# Editing a nanobody against a GSKIP domain-containing protein

The binder covers a largely helical surface on a GSKIP domain-containing protein from Unionidae, where hydrophobic side chains lie among charged and polar ones.

Target, possibly one domain of the protein: MDDEDNYSLKIEANEIVKEVSYSVNEVKVSEKLPKTKELVYLNICTKENVKLCVELSLQGYRVVSRNYDIIEEKMSESRFFETIYALLDTLSPGYRNTFSEALMMKLQGLQQQRAQKGEEST

Starting nanobody: QVQLVESGGGLVQAGGSLRLSCAASGYTDGLVFMGWYRQAPGKERELVAGIIIIFGSLYYADSVKGRFTISRDNAKNTVYLQMNSLKPEDTAVYYCAAIRLSNMDYAYWGQGTQVTVSS

Modelled complex:
Amino acid sequence: MDDEDNYSLKIEANEIVKEVSYSVNEVKVSEKLPKTKELVYLNICTKENVKLCVELSLQGYRVVSRNYDIIEEKMSESRFFETIYALLDTLSPGYRNTFSEALMMKLQGLQQQRAQKGEEST
Amino acid sequence: QVQLVESGGGLVQAGGSLRLSCAASGYTDGLVFMGWYRQAPGKERELVAGIIIIFGSLYYADSVKGRFTISRDNAKNTVYLQMNSLKPEDTAVYYCAAIRLSNMDYAYWGQGTQVTVSS
């Protein structure tokens, strides 16, 4: 198995990319910074066009710089967040609204659809 | 996938109350939304109330604000709709719906529970 083993923080990082892509301008796993089972970095550009490099470790999520692929030593005192959602909700004023608006459009669209037969939920 | 089971429907006089439950089972990790739609005969399906799970944000249709309360238990796989001050216009089949974050283009539906409000 290569360094992208499927049961580690690497897998969690890939799921995070999918989960937040609706509410940020860009999110990718850093290919320049260390990527191990216990340490991954994410590059995120918020809807406000703020770039962040976020450390994902066993301690949680921490901003390590306001640039892609860079770890700034003075940011070593930044707080850890338990989830990426808490981090983005704190640092991106429009994150919650953008996500909620996208979801509400989907939910309103379901008002026009008939109940689908063959759906696996029942 | 995800299975949704509604309960709590029935017949009630106007002014009365009912409490609907929706229990989710299966692959429930990553649910971003759980909520209730209703459909009366001859009408379009209407979003009644819902919870955006990751933020705890609540939605209510204008027609039910102040009368209906949606809540989710601490186990996170069951939502409730407390319906007070019921009116004949609330008569409908109530459907639980859920959406997973990983595929927001796909909605899971329960089979529905009938609520009938008599004059």

Nothing here is tested at the bench, and all structures and effects on binding come from computation. Residues are numbered sequentially along each chain, not by an antibody scheme.

At the start, the nanobody's CDR1 and CDR2 meet target residues including Phe99, Leu103 and Leu107. CDR3 reaches the target's Glu19, Tyr22 and Lys106, and the framework lies against its Leu110 and Gln111. Each variant is built on and compared with the template, the best design so far.

## M104W + Y106K

The predicted effect of M104W + Y106K, both in CDR3, is stronger binding. Binder Met104 touches the target's Tyr22 and Leu103. Tryptophan keeps both, adds Phe99, Ala102 and Lys106, and makes a backbone hydrogen bond to Tyr22. Binder Tyr106 only grazes the target's Glu119 and Glu120, and its lysine replacement has no lasting partner.

The broad indole ring plausibly covers this hydrophobic patch better, but neither edit is tried alone. Both enter the template.

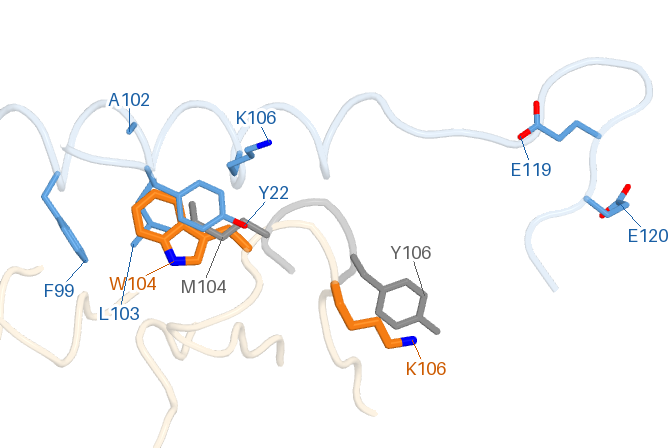
M104W + Y106K with target residues including Tyr22, Phe99, Leu103 and Glu120, showing old side chains in gray, new ones in orange and the target's in blue. The close-ups each come from a single predicted structure, whose polar contacts are dashed; the description keeps to bonds found in a majority of the models.

## L101K

Relative to the template, L101K is predicted to favor complex formation. In CDR3, Leu101 rests against the target's Glu19, Tyr85 and Phe99, whereas lysine keeps only Glu19. A flexible, positive side chain may suit that acidic neighbor, although no salt bridge appears. The edit is kept.

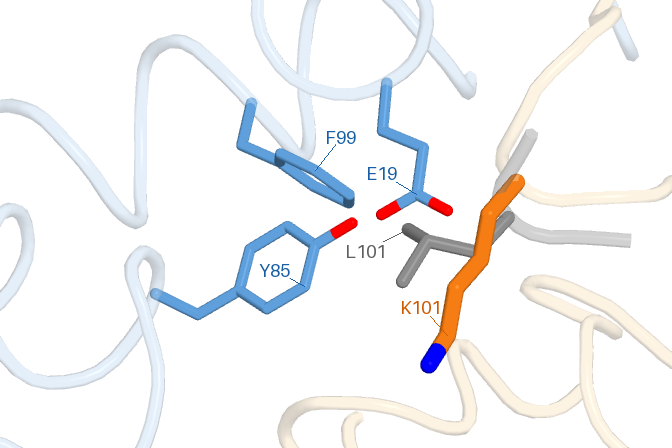
L101K with the target's Glu19, Tyr85 and Phe99.

## I52F

There is reason to expect that I52F makes binding much weaker. Ile52 in CDR2 sits against the target's Phe99, Ser100 and Leu103. With phenylalanine, the complex cannot be modelled reliably, perhaps because the ring is too bulky for this spot. Ile52 stays.

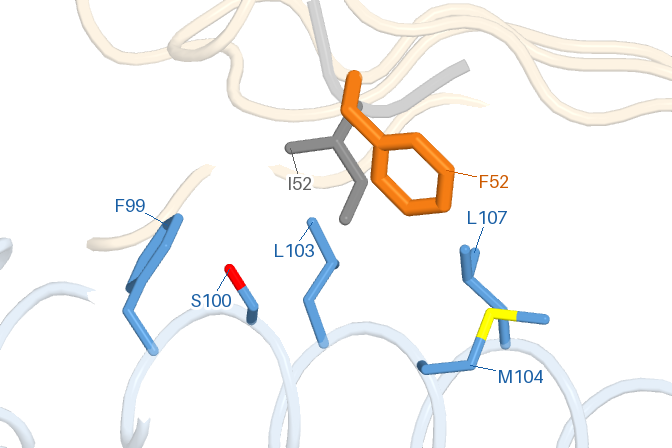
I52F with the target's Phe99, Ser100, Leu103, Met104 and Leu107.

## I52A

The predicted effect of I52A is also much weaker binding, again with an uncertain placement. Alanine probably cannot reach across the target's Phe99, Ser100 and Leu103 as isoleucine does. The two variants suggest a need for a hydrophobic side chain of intermediate size, and the template is unchanged.

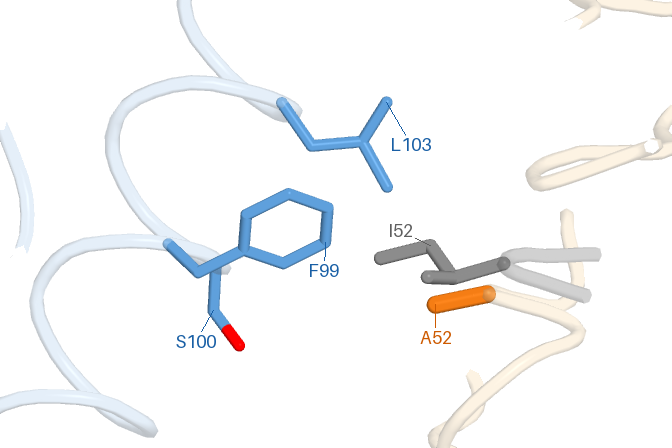
I52A with the target's Phe99, Ser100 and Leu103.

## K101N

In the modelled complex, K101N seems to disfavor binding. Like lysine, asparagine touches the target's Glu19, but it is shorter and uncharged, which may make it a poorer partner. Nearby, binder Ile99 loses contact with the target's Leu107. Lys101 is retained.

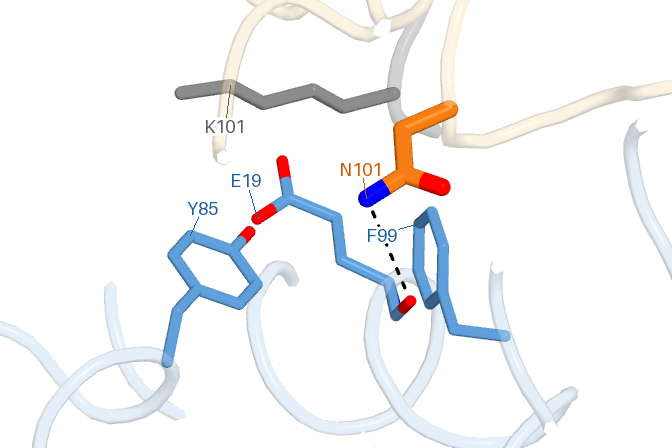
K101N with the target's Glu19, Tyr85 and Phe99.

## F33L

We can expect F33L to weaken binding greatly. Phe33 in CDR1 leans on the target's Leu107, and with leucine no dependable binding arrangement emerges. Hydrophobicity alone appears insufficient here, and the ring's flat shape may matter. The edit is dropped.

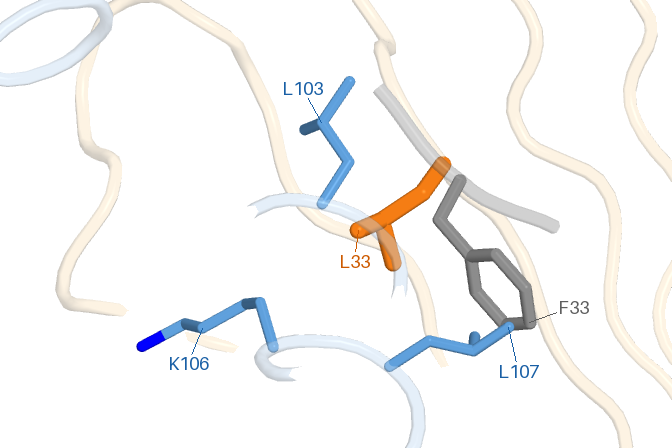
F33L with the target's Leu103, Lys106 and Leu107.

## F33Y

F33Y is predicted to make binding neither stronger nor weaker. Tyrosine preserves the ring and its contact with the target's Leu107, and also reaches Leu103. This supports an aromatic preference, while showing that an added contact need not help. The template keeps Phe33.

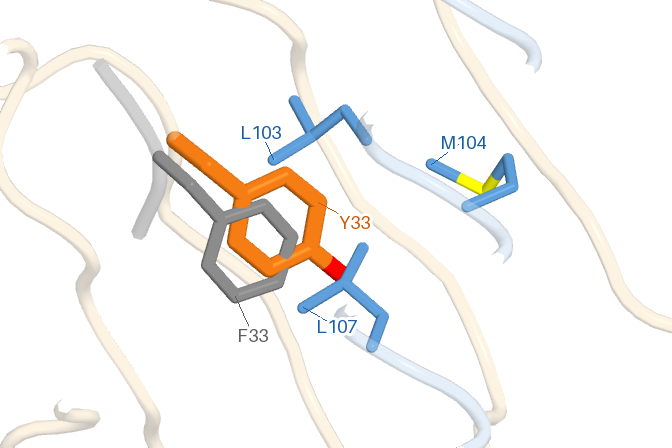
F33Y with the target's Leu103, Met104 and Leu107.

## Y108N

Relative to the template, Y108N is predicted to strongly disfavor complex formation. Tyr108 in CDR3 lies against Glu120, near the end of the target chain, and the asparagine variant cannot be placed with confidence. That contact hardly explains so large an effect, so the ring may also support the binder's own loop. Tyr108 stays.

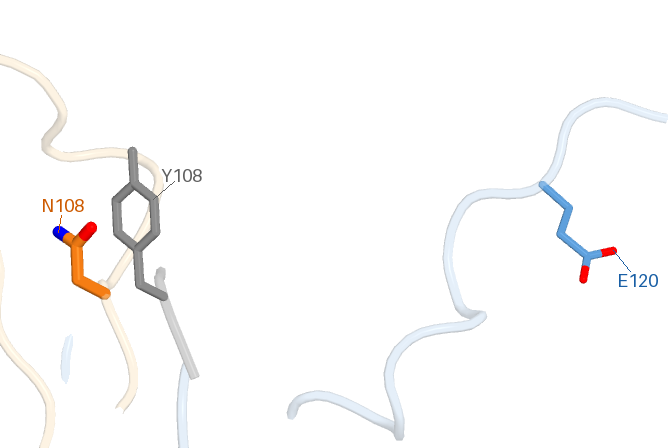
Y108N with the target's Glu120.

## S102T

There is reason to expect that S102T makes binding stronger. Ser102 in CDR3 touches the target's Lys18, and threonine touches both Lys18 and Glu19. It keeps a hydroxyl suited to these polar surroundings, while its extra methyl may fit against the neighbors' carbon chains. Thr102 joins the template.

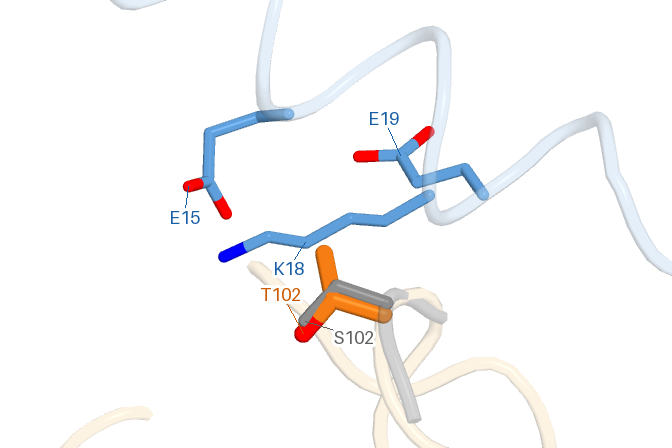
S102T with the target's Glu15, Lys18 and Glu19.

## N103F

The computed effect of N103F is much weaker binding. Asn103 in CDR3 only brushes the target's Tyr22, yet a large hydrophobic ring here leaves the modelled complex uncertain. So faint a contact does not account for the result. The edit is discarded.

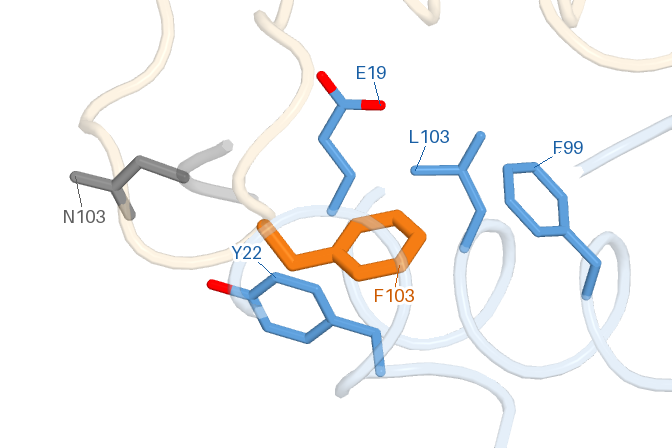
N103F laid onto the template's pose, with the target's Glu19, Tyr22, Phe99 and Leu103.

## N103D

N103D is predicted to strongly disfavor complex formation too, and yields no reliable structure. Aspartate is close to asparagine in size, so bulk cannot explain both results. Beyond its slight contact with the target's Tyr22, the neutral amide may help shape CDR3. Asn103 remains.

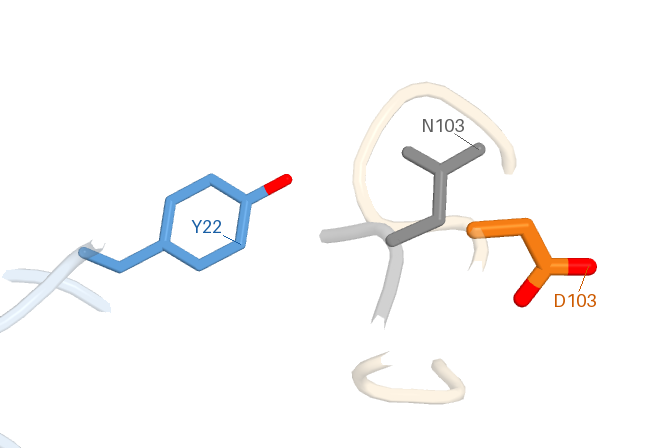
N103D laid onto the template's pose, with the target's Tyr22.

## N103M + K106W

There is reason to expect that N103M + K106W makes binding much weaker. Methionine gives up the faint contact with the target's Tyr22. Tryptophan, replacing a lysine with no regular partner, reaches the target's terminal Ser121 and Thr122.

The binder shifts. Its Leu47 and Ile99 gain contacts with the target's Leu107 and Lys106, respectively. However, its Val32 leaves the target's Leu103, its Ile52 leaves Phe99, and its Trp104 loses the backbone hydrogen bond to Tyr22. These central losses may outweigh the gains. The two edits cannot be judged separately, and neither is kept.

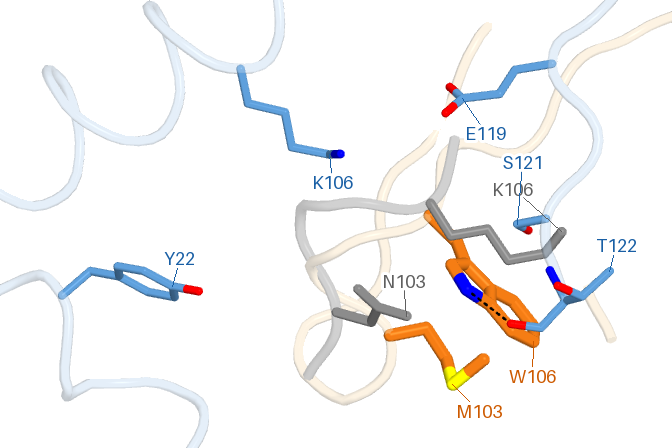
N103M + K106W with the target's Tyr22, Lys106, Glu119, Ser121 and Thr122.

## K101R

The expected effect of K101R is that binding gets much weaker. Arginine preserves the positive charge that lysine places by the target's Glu19, but the complex can no longer be modelled convincingly. Charge alone therefore seems insufficient, and the broad guanidinium group may fit poorly. Lys101 stays.

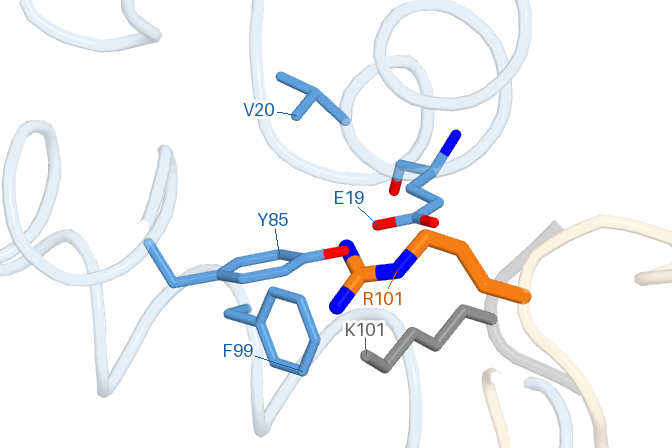
K101R laid onto the template's pose, with the target's Glu19, Val20, Tyr85 and Phe99.

## K101E

Relative to the template, K101E is predicted to disfavor complex formation. Glutamate still touches the target's Glu19 and gains a hydrogen bond to its Tyr85, but brings two negative charges together. Binder Arg45 also loses contact with the target's Gln111. Repulsion may outweigh the new bond, and the edit is set aside.

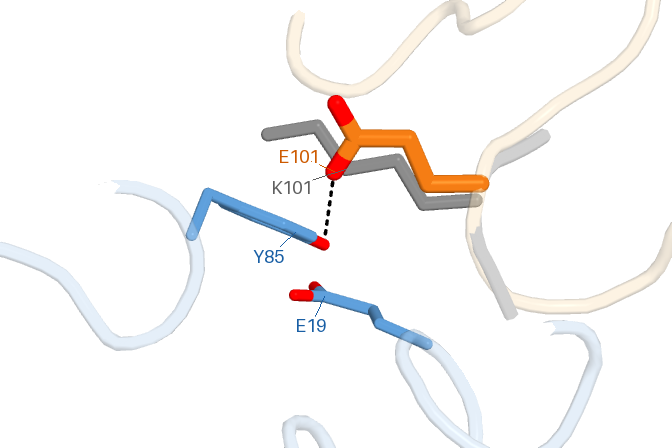
K101E with the target's Glu19 and Tyr85.

## D105V

We can expect D105V to make binding much weaker. Asp105 in CDR3 forms a salt bridge with the target's Lys106. Valine cannot supply that pairing, and the variant has no trustworthy placement, which suggests that the bridge helps anchor the loop. Asp105 is retained.

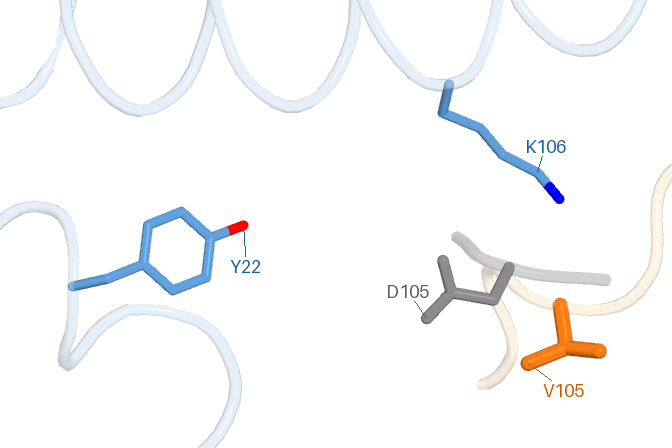
D105V with the target's Tyr22 and Lys106.

## I99V

The predicted effect of I99V is stronger binding. Ile99 in CDR3 presses against the target's Leu107, whereas the smaller valine only skims Leu107 and Leu110. Elsewhere, binder Phe55 gains the target's Tyr85 and binder Asp105 fits closer against Lys106, while binder Arg45 loses Gln111. Trimming one carbon may let the rest of the interface settle. The edit is carried forward.

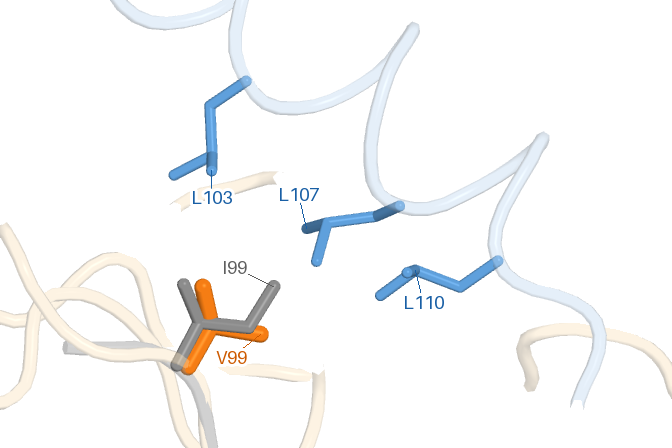
I99V with the target's Leu103, Leu107 and Leu110.

## The resulting design

The best design combines I99V + L101K + S102T + M104W + Y106K, all in CDR3. It has a confidently modelled interface and is predicted to bind far better than the starting nanobody.

Final nanobody: QVQLVESGGGLVQAGGSLRLSCAASGYTDGLVFMGWYRQAPGKERELVAGIIIIFGSLYYADSVKGRFTISRDNAKNTVYLQMNSLKPEDTAVYYCAAVRKTNWDKAYWGQGTQVTVSS

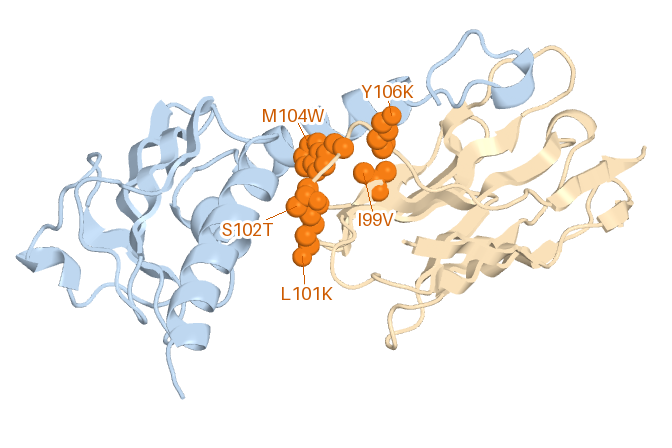
The whole final complex, with the target in pale blue, the binder in pale orange and side chains that differ from the start as orange spheres.

## What this target wants from a binder

The predictions favor well-fitted hydrophobic cover over the target's Phe99, Leu103 and Leu107. On the binder, that means a medium-sized isoleucine at 52, phenylalanine or tyrosine at 33, and valine rather than isoleucine at 99. Binder Trp104 spans the target's Tyr22 and the nearby helix, though it is only assessed together with Y106K. The binder's Val32, Ile54, Phe55, Tyr59 and Ala107 complete the cover, and its Tyr37 hydrogen-bonds to the backbone of target Leu107, but none of these is varied.

Around that center, the predictions favor binder Lys101 beside the target's Glu19, Thr102 against Lys18 and Glu19, and Asp105 paired with Lys106. They also favor keeping the binder's Asn103 and Tyr108, despite their sparse contacts.

They argue against a ring or a very small side chain at binder position 52, losing the ring at 33 or 108, removing the charge at 105, and placing asparagine, glutamate or especially arginine at 101. Additional contacts appear worthwhile only when the central fit survives.